# Fitting a nanobody to a charged, partly oily surface

How does a binder hold a surface where an aromatic ring sits among acidic and basic side chains? Burying the ring is favorable, but nearby charges lose water too and need new partners. That is the problem on UPF0125 protein OEU52_03230, from Gammaproteobacteria. Every structure and binding outcome here is computed, not measured.

Target sequence: MSTDPDRGSDEIGIEVAYALPDRQSLLKLAVRRGTTVIDAIEQSGIRKLFPGMEISEVGIFSRKVAFDHELEDGDRIEIYRPLIASPQEMRKKRAMS

Starting nanobody: QVQLQESGGGLVQAGGSLRLSCAASGRTSLINAMGWFRQAPGKEREFVAAVNWNGGSTYNADSVKGRFTISRDNAKNTVSLQMNSLKPEDTAVYYCAAKANPLRPGERDDYWGQGTQVTVSS

The two are predicted to dock like this:
Amino acid sequence: MSTDPDRGSDEIGIEVAYALPDRQSLLKLAVRRGTTVIDAIEQSGIRKLFPGMEISEVGIFSRKVAFDHELEDGDRIEIYRPLIASPQEMRKKRAMS
Amino acid sequence: QVQLQESGGGLVQAGGSLRLSCAASGRTSLINAMGWFRQAPGKEREFVAAVNWNGGSTYNADSVKGRFTISRDNAKNTVSLQMNSLKPEDTAVYYCAAKANPLRPGERDDYWGQGTQVTVSS
């Protein structure tokens, strides 16, 4: 593993999180400054851990962000499960958020 | 587990200032980020500001940009929200929130305080 001091100035440390009701994955990686949310997700390998995963919404600190949102050092990318579109479920989600 | 306690809420006149604090206790070494959300009656909860523990990057919602400043005190596991130039539309319950590393599968990664009321009178 590199301990080059200059790596820290051009790279940032970020996390990619995906959680199911009974399990979760939290991947840590270094990416270049300027990396977007979607680029980091692709670099993380999370899709290989969850092959059937659908990514419809992502967030940082429980706030939805665009896929092309540029990351800052220390960000945790949150991959949200797709919204299930039934009127009853939509009503529950709006009341909980 | 992480517990959050807000303080500093109250009544203030428009144009005034108020400083909120949130103290974290419990397994605070696991904290990744802390911040604030707010919710006015009849409205959806909205993001206000956050600070990352690593790197110290901060985020602010557009509606509070230039008026609110989030800051962190690492020694006390505390975040503060300095709110200047307050407007009546800032009236809400302000909730402290934290993201933390779970220790076991199935543990939550988000924690919420009970909220503190901020009321801005015209």

Numbering runs sequentially along each chain, without an antibody scheme. Each step is compared with the baseline, the best design so far.

## p.Ala98Lys

With p.Ala98Lys, the binder is predicted to grip the target far worse. Its CDR3 Ala98 only grazes target Phe61, and the variant finds no reliable pose. A long, charged side chain may not fit here.

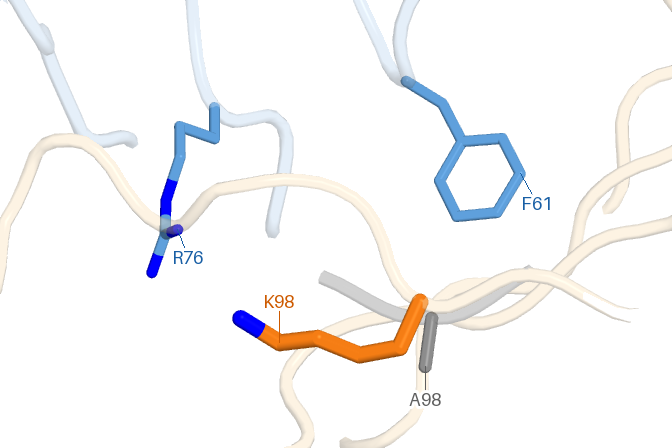
p.Ala98Lys overlaid on the baseline pose near target Phe61 and Arg76, with the old side chain gray, the new one orange and target residues blue. Only one of the repeated predictions is pictured each time, with dashes for its possible hydrogen bonds; only those that persist from model to model count as bonds in the text.

## p.Arg104Leu

In the p.Arg104Leu variant, the predicted hold is much weaker. CDR3 Arg104 hydrogen-bonds to target Gln24 through its backbone, which leucine could also do, so the contacts do not explain why the pose becomes uncertain.

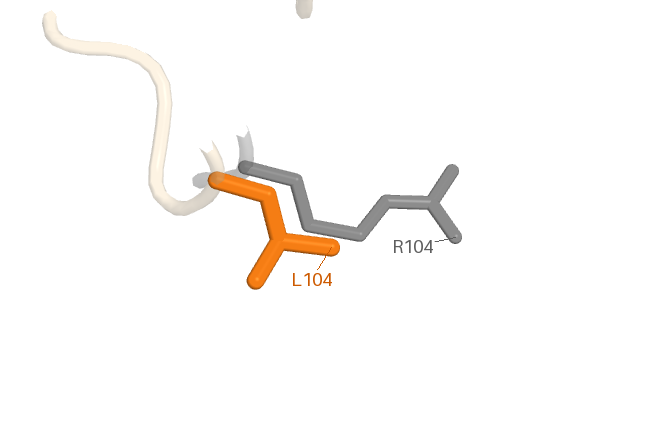
p.Arg104Leu overlaid on the baseline pose, with no target residue close enough to draw.

## p.Tyr59His

Next is p.Tyr59His, and the predicted call is enhanced binding. CDR2 Tyr59 packs against target Glu72 and Asp75 and hydrogen-bonds to Asp75. Histidine keeps that bond and the Glu72 packing, while adding packing and a hydrogen bond with target Arg63. Its compact ring, both donor and acceptor, plausibly suits these mixed charges. This becomes the baseline.

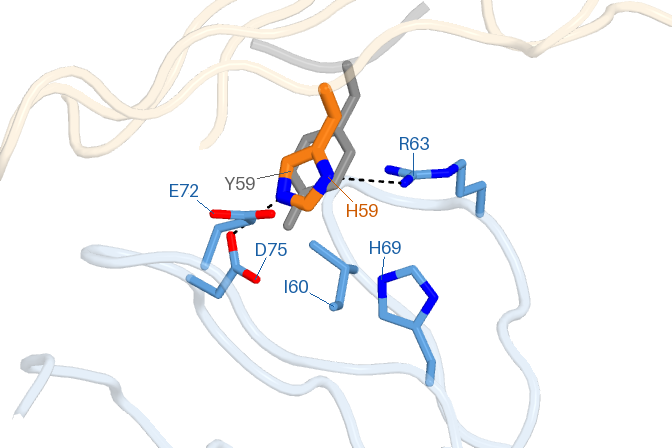
p.Tyr59His among target Arg63, Glu72 and Asp75.

## p.Asn54Gln, p.Gly106Ala and p.Asp110Gly

For p.Asn54Gln, p.Gly106Ala and p.Asp110Gly together, predicted binding worsens sharply. The original residues, in CDR2 and CDR3, barely reach the target, yet the pose shifts. Binder Gln54 gains a backbone hydrogen bond to target Arg76, and binder Leu103 meets target Ala19. However, binder Asn32 and Pro102 lose their packing on target Arg76 and Gln24, respectively. No single substitution can be blamed.

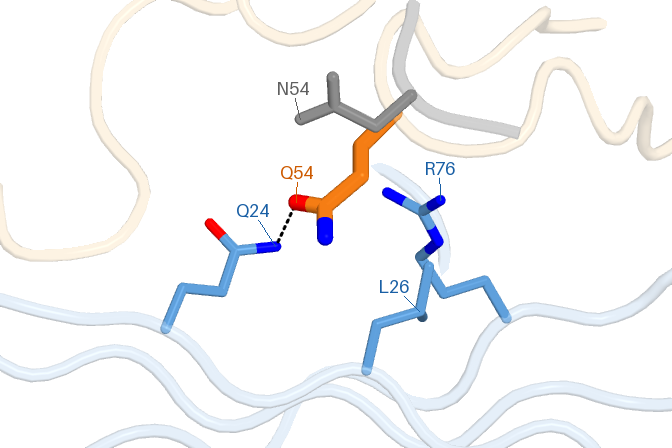
p.Asn54Gln near target Gln24, Leu26 and Arg76, with the old binder overlaid on the new pose.

## p.Ser57Ile

Applied to the baseline, p.Ser57Ile yields a far looser binder in the prediction. CDR2 Ser57 hydrogen-bonds to the backbone of target Asp73, while the variant has no dependable pose. Isoleucine lacks the hydroxyl, and its branching close to the backbone may fit poorly.

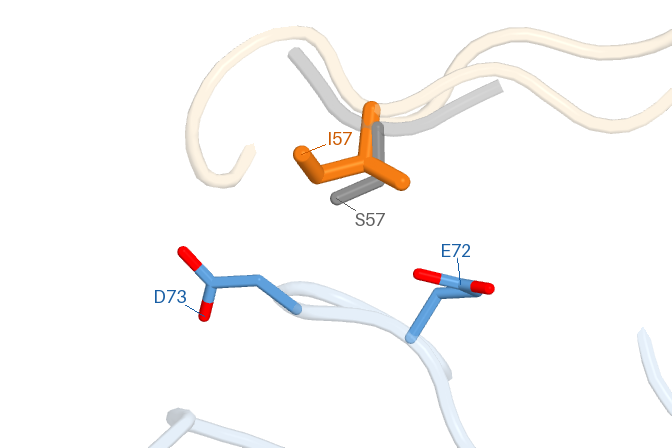
p.Ser57Ile overlaid on the baseline pose beside target Glu72 and Asp73.

## p.Gly106Ser

The predicted verdict on p.Gly106Ser is a large setback. CDR3 Gly106 skims target Leu20, Pro21 and Gln24, and serine leaves the pose unresolved. The loop may need glycine's small size or backbone freedom.

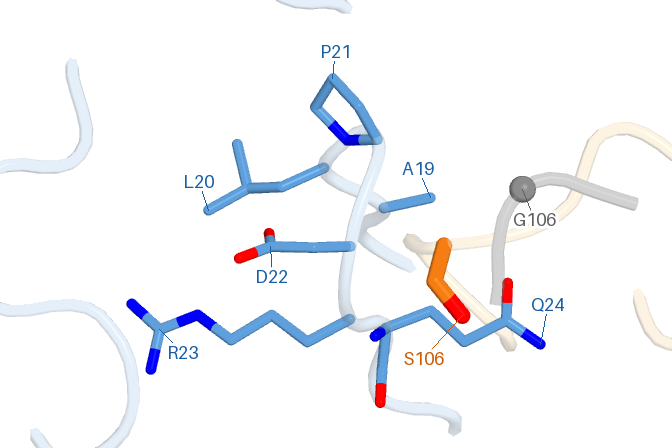
p.Gly106Ser overlaid on the baseline pose near target Leu20, Pro21 and Gln24.

## p.Met34Tyr

With p.Met34Tyr, the modelled grip is far worse, and no convincing complex emerges. CDR1 Met34 hardly contacts target Phe61. This position usually points into the nanobody core, so tyrosine may disturb the loop's support.

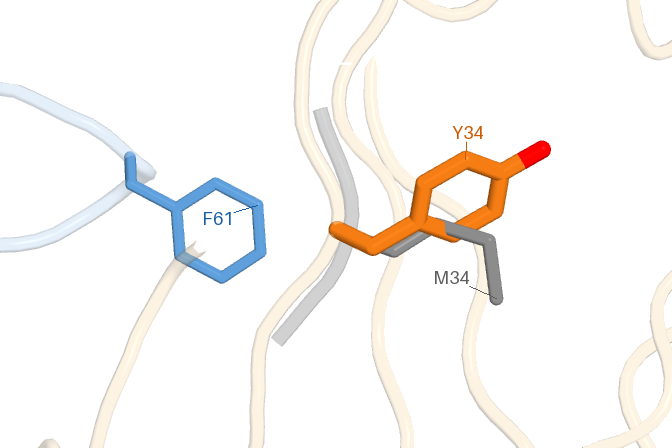
p.Met34Tyr overlaid on the baseline pose near target Phe61.

## p.Lys99Ser

In the p.Lys99Ser variant, the computed hold is much weaker, with no trustworthy pose. CDR3 Lys99 packs against target Phe61 and Ser62, hydrogen-bonds to Ser62 and forms a salt bridge with Glu78. Serine has neither the reach nor the charge, which likely explains the loss.

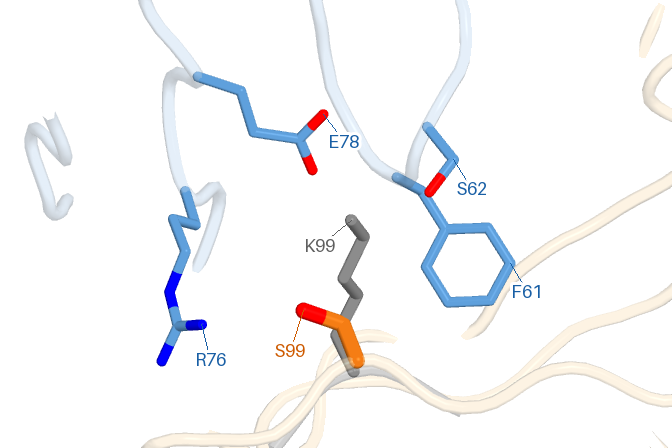
p.Lys99Ser overlaid on the baseline pose near target Phe61, Ser62 and Glu78.

## p.Asn52Asp

For p.Asn52Asp, the predicted call is greatly reduced binding. CDR2 Asn52 packs on target Gly74 and hydrogen-bonds to Asp75 and the Asp73 backbone. Aspartate has nearly the same shape but replaces a donor with a negative charge. Repulsion from this acidic loop may be why no clear pose forms.

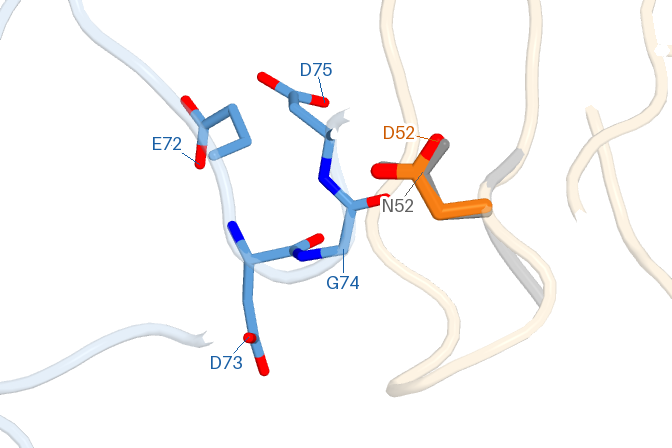
p.Asn52Asp overlaid on the baseline pose beside target Asp73, Gly74 and Asp75.

## p.Asn32Gln

When p.Asn32Gln is introduced, predicted binding holds about level. Like CDR1 Asn32, glutamine packs against target Arg76, and the longer amide also hydrogen-bonds to the backbone of target Gly74. Binder Pro102 loses its packing on target Gln24, perhaps offsetting the gain. The baseline keeps Asn32.

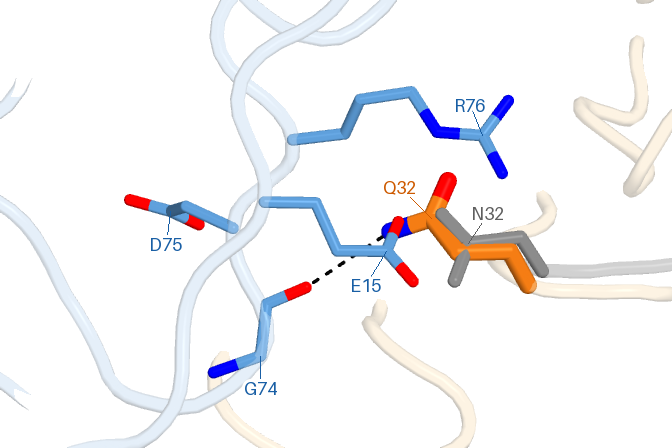
p.Asn32Gln near target Gly74 and Arg76.

## p.Ser57Tyr, p.Asn101Glu and p.Arg104Leu

Together, p.Ser57Tyr, p.Asn101Glu and p.Arg104Leu yield a tighter predicted binder, and all are carried forward. Binder position 57 trades its bond to the target Asp73 backbone for packing and a hydrogen bond with Glu72, which binder His59 stops packing against. In CDR3, position 101 trades a hydrogen bond to target Arg76 for packing on Leu26 and a salt bridge with Lys28.

Binder Leu104 makes a backbone hydrogen bond to target Gln24, which Arg104 only brushes in the preceding baseline. The credit cannot be divided, but leucine's poor showing alone in the starting design suggests that context matters.

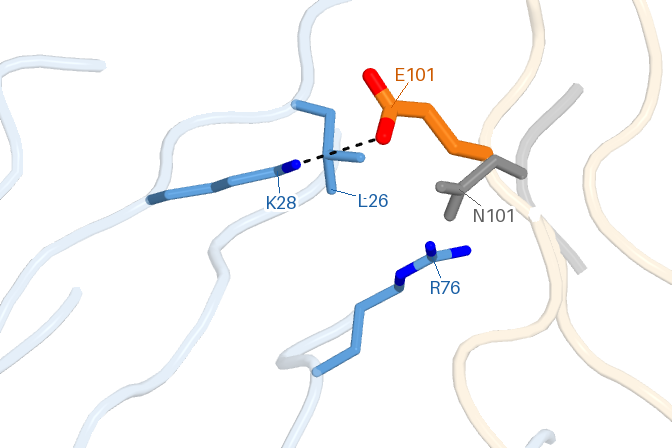
p.Asn101Glu near target Leu26, Lys28 and Arg76.

## p.His59Trp

In prediction, p.His59Trp is a major setback. Tryptophan packs on target Ile60 and Arg63 but gives up histidine's hydrogen bond to Asp75. Binder Asn32 and Asn52 lose their packing on target Arg76 and Gly74, respectively, and binder Tyr57 loses its bond to target Glu72. The larger ring seems to unsettle the surrounding interface.

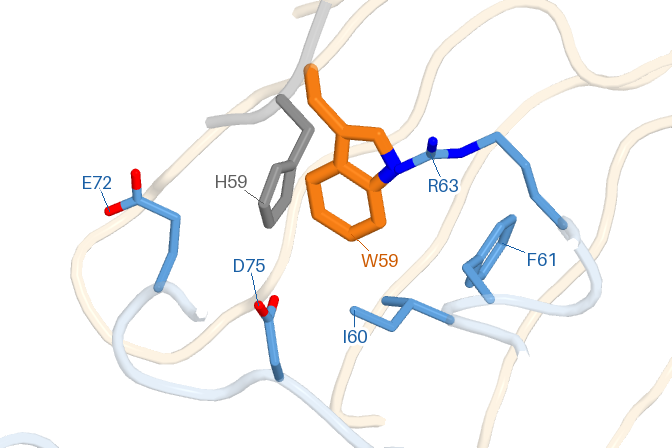
p.His59Trp among target Ile60, Arg63 and Asp75.

## p.Tyr57Phe

With p.Tyr57Phe, the binder is expected to grip about the same. Phenylalanine keeps the packing on target Glu72 without tyrosine's hydrogen bond, suggesting that the hydroxyl is dispensable. Binder Asp109 also comes near the like-charged target Glu78. Tyr57 stays in the baseline.

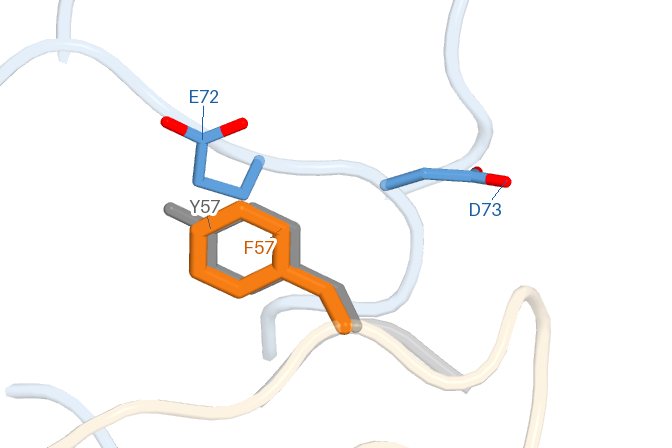
p.Tyr57Phe beside target Glu72 and Asp73.

## p.Lys99Arg, p.Glu101Thr and p.Gly106Gln

In the variant combining p.Lys99Arg, p.Glu101Thr and p.Gly106Gln, the predicted hold is far weaker and the pose indeterminate. Arginine keeps the charge that pairs with target Glu78 but changes its shape. Threonine cannot form the salt bridge to target Lys28. Glutamine adds bulk where binder Gly106 now makes a backbone hydrogen bond to target Gln24. Any of these could contribute.

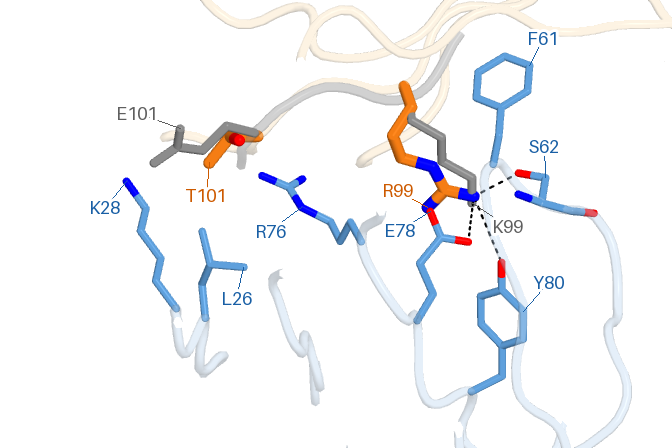
p.Lys99Arg and p.Glu101Thr near target Lys28, Phe61 and Glu78.

## p.Asn32Lys, p.Met34Val and p.Ala100Gln

For p.Asn32Lys, p.Met34Val and p.Ala100Gln, the predicted call is much poorer binding, without a credible pose. In the baseline, Asn32 hydrogen-bonds to target Glu15 and packs on Arg76, which also bonds to the backbone of binder Ala100. Lysine might repel that arginine, glutamine might crowd it, and valine might alter core packing. Their effects cannot be separated.

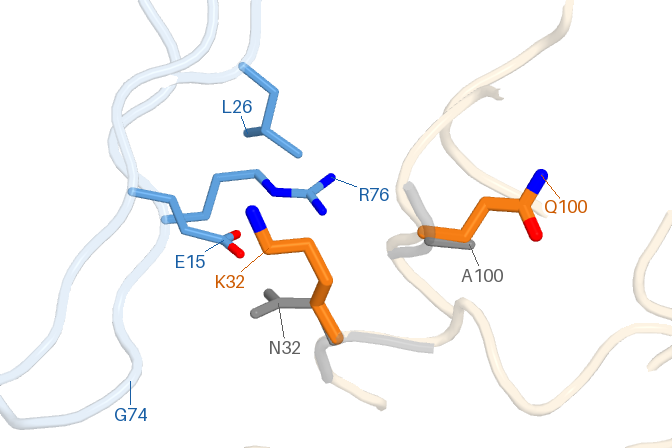
p.Asn32Lys and p.Ala100Gln overlaid on the baseline pose near target Glu15 and Arg76.

## p.Pro105Tyr

With p.Pro105Tyr in place, computed binding worsens greatly, and the binder cannot be reliably placed. CDR3 Pro105 only brushes target Asp22 and Gln24, so lost contacts explain little. Proline's rigidity may help shape the loop.

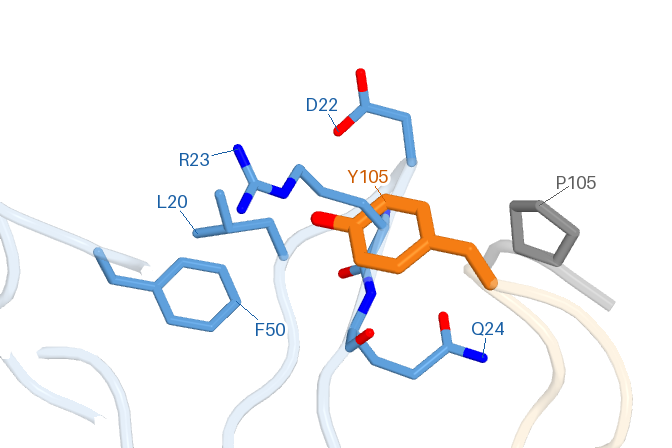
p.Pro105Tyr overlaid on the baseline pose near target Asp22 and Gln24.

## p.Asn52Asp, p.Asn54Asp and p.Tyr57Phe

Applied together, p.Asn52Asp, p.Asn54Asp and p.Tyr57Phe yield a much looser predicted binder with no settled pose. Both aspartates bring negative charge toward the target's acidic loop around Asp73. Alone, p.Tyr57Phe is neutral, whereas p.Asn52Asp is damaging on an earlier baseline, making it a likely contributor.

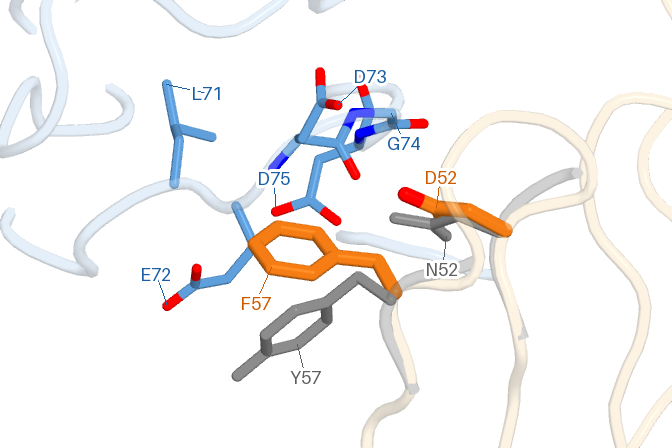
p.Asn52Asp and p.Tyr57Phe overlaid on the baseline pose beside target Glu72, Asp73 and Asp75.

## p.Gly35Phe, p.Tyr57Ile and p.Glu107Asp

The modelled result of p.Gly35Phe, p.Tyr57Ile and p.Glu107Asp is a severe setback, leaving the pose in doubt. Phenylalanine adds bulk to CDR1 near target Phe61, isoleucine removes the ring lying against target Glu72, and aspartate shortens a CDR3 residue that scarcely meets target Gln24. The cause is not isolated, though isoleucine at 57 also fares badly alone on an earlier baseline.

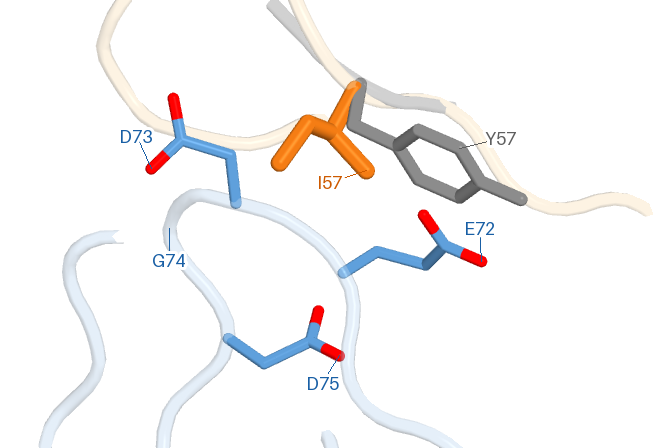
p.Tyr57Ile overlaid on the baseline pose beside target Glu72 and Asp73.

## What this target wants

The best design carries p.Ser57Tyr, p.Tyr59His, p.Asn101Glu and p.Arg104Leu. It has a confidently modelled interface and is predicted to bind better than the start.

Final sequence: QVQLQESGGGLVQAGGSLRLSCAASGRTSLINAMGWFRQAPGKEREFVAAVNWNGGYTHNADSVKGRFTISRDNAKNTVSLQMNSLKPEDTAVYYCAAKAEPLLPGERDDYWGQGTQVTVSS

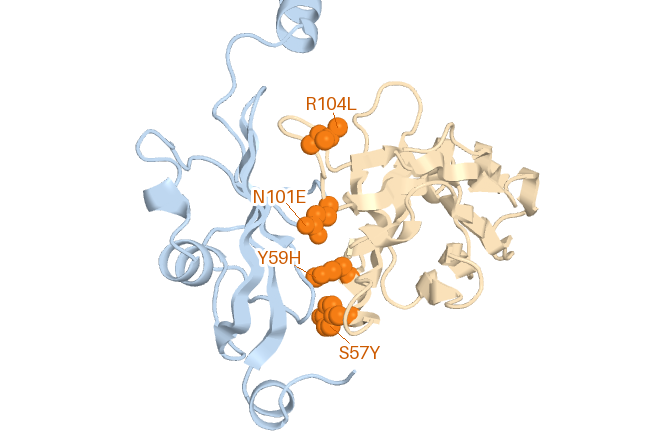
The whole final complex, with the target pale blue, the binder pale orange and side chains that differ from the start as orange spheres.

The predictions favor enclosing target Phe61 with binder Ala33, Phe37, Phe47, Ala50 and Ala97, none of which is varied here, along with Lys99, whose charge reaches target Glu78. Against the target loop from Glu72 to Asp75, they favor a neutral amide at binder position 52, a compact polar ring at 59 and, in the final setting, an aromatic ring at 57.

An amide at binder position 32, the Ala100 backbone and acidic Asp109 attend target Arg76. Binder Glu101 pairs with target Lys28, while Pro102 and the backbones of Leu104 and Gly106 hold target Gln24. Glu101 and Leu104 are supported only as a package with Tyr57.

The predictions disfavor aspartate at binder position 52, isoleucine at 57, tryptophan at 59 and serine at 99. They also favor keeping Met34, Ala98, Pro105 and Gly106, whose slight direct contacts appear to understate their role in shaping the binder.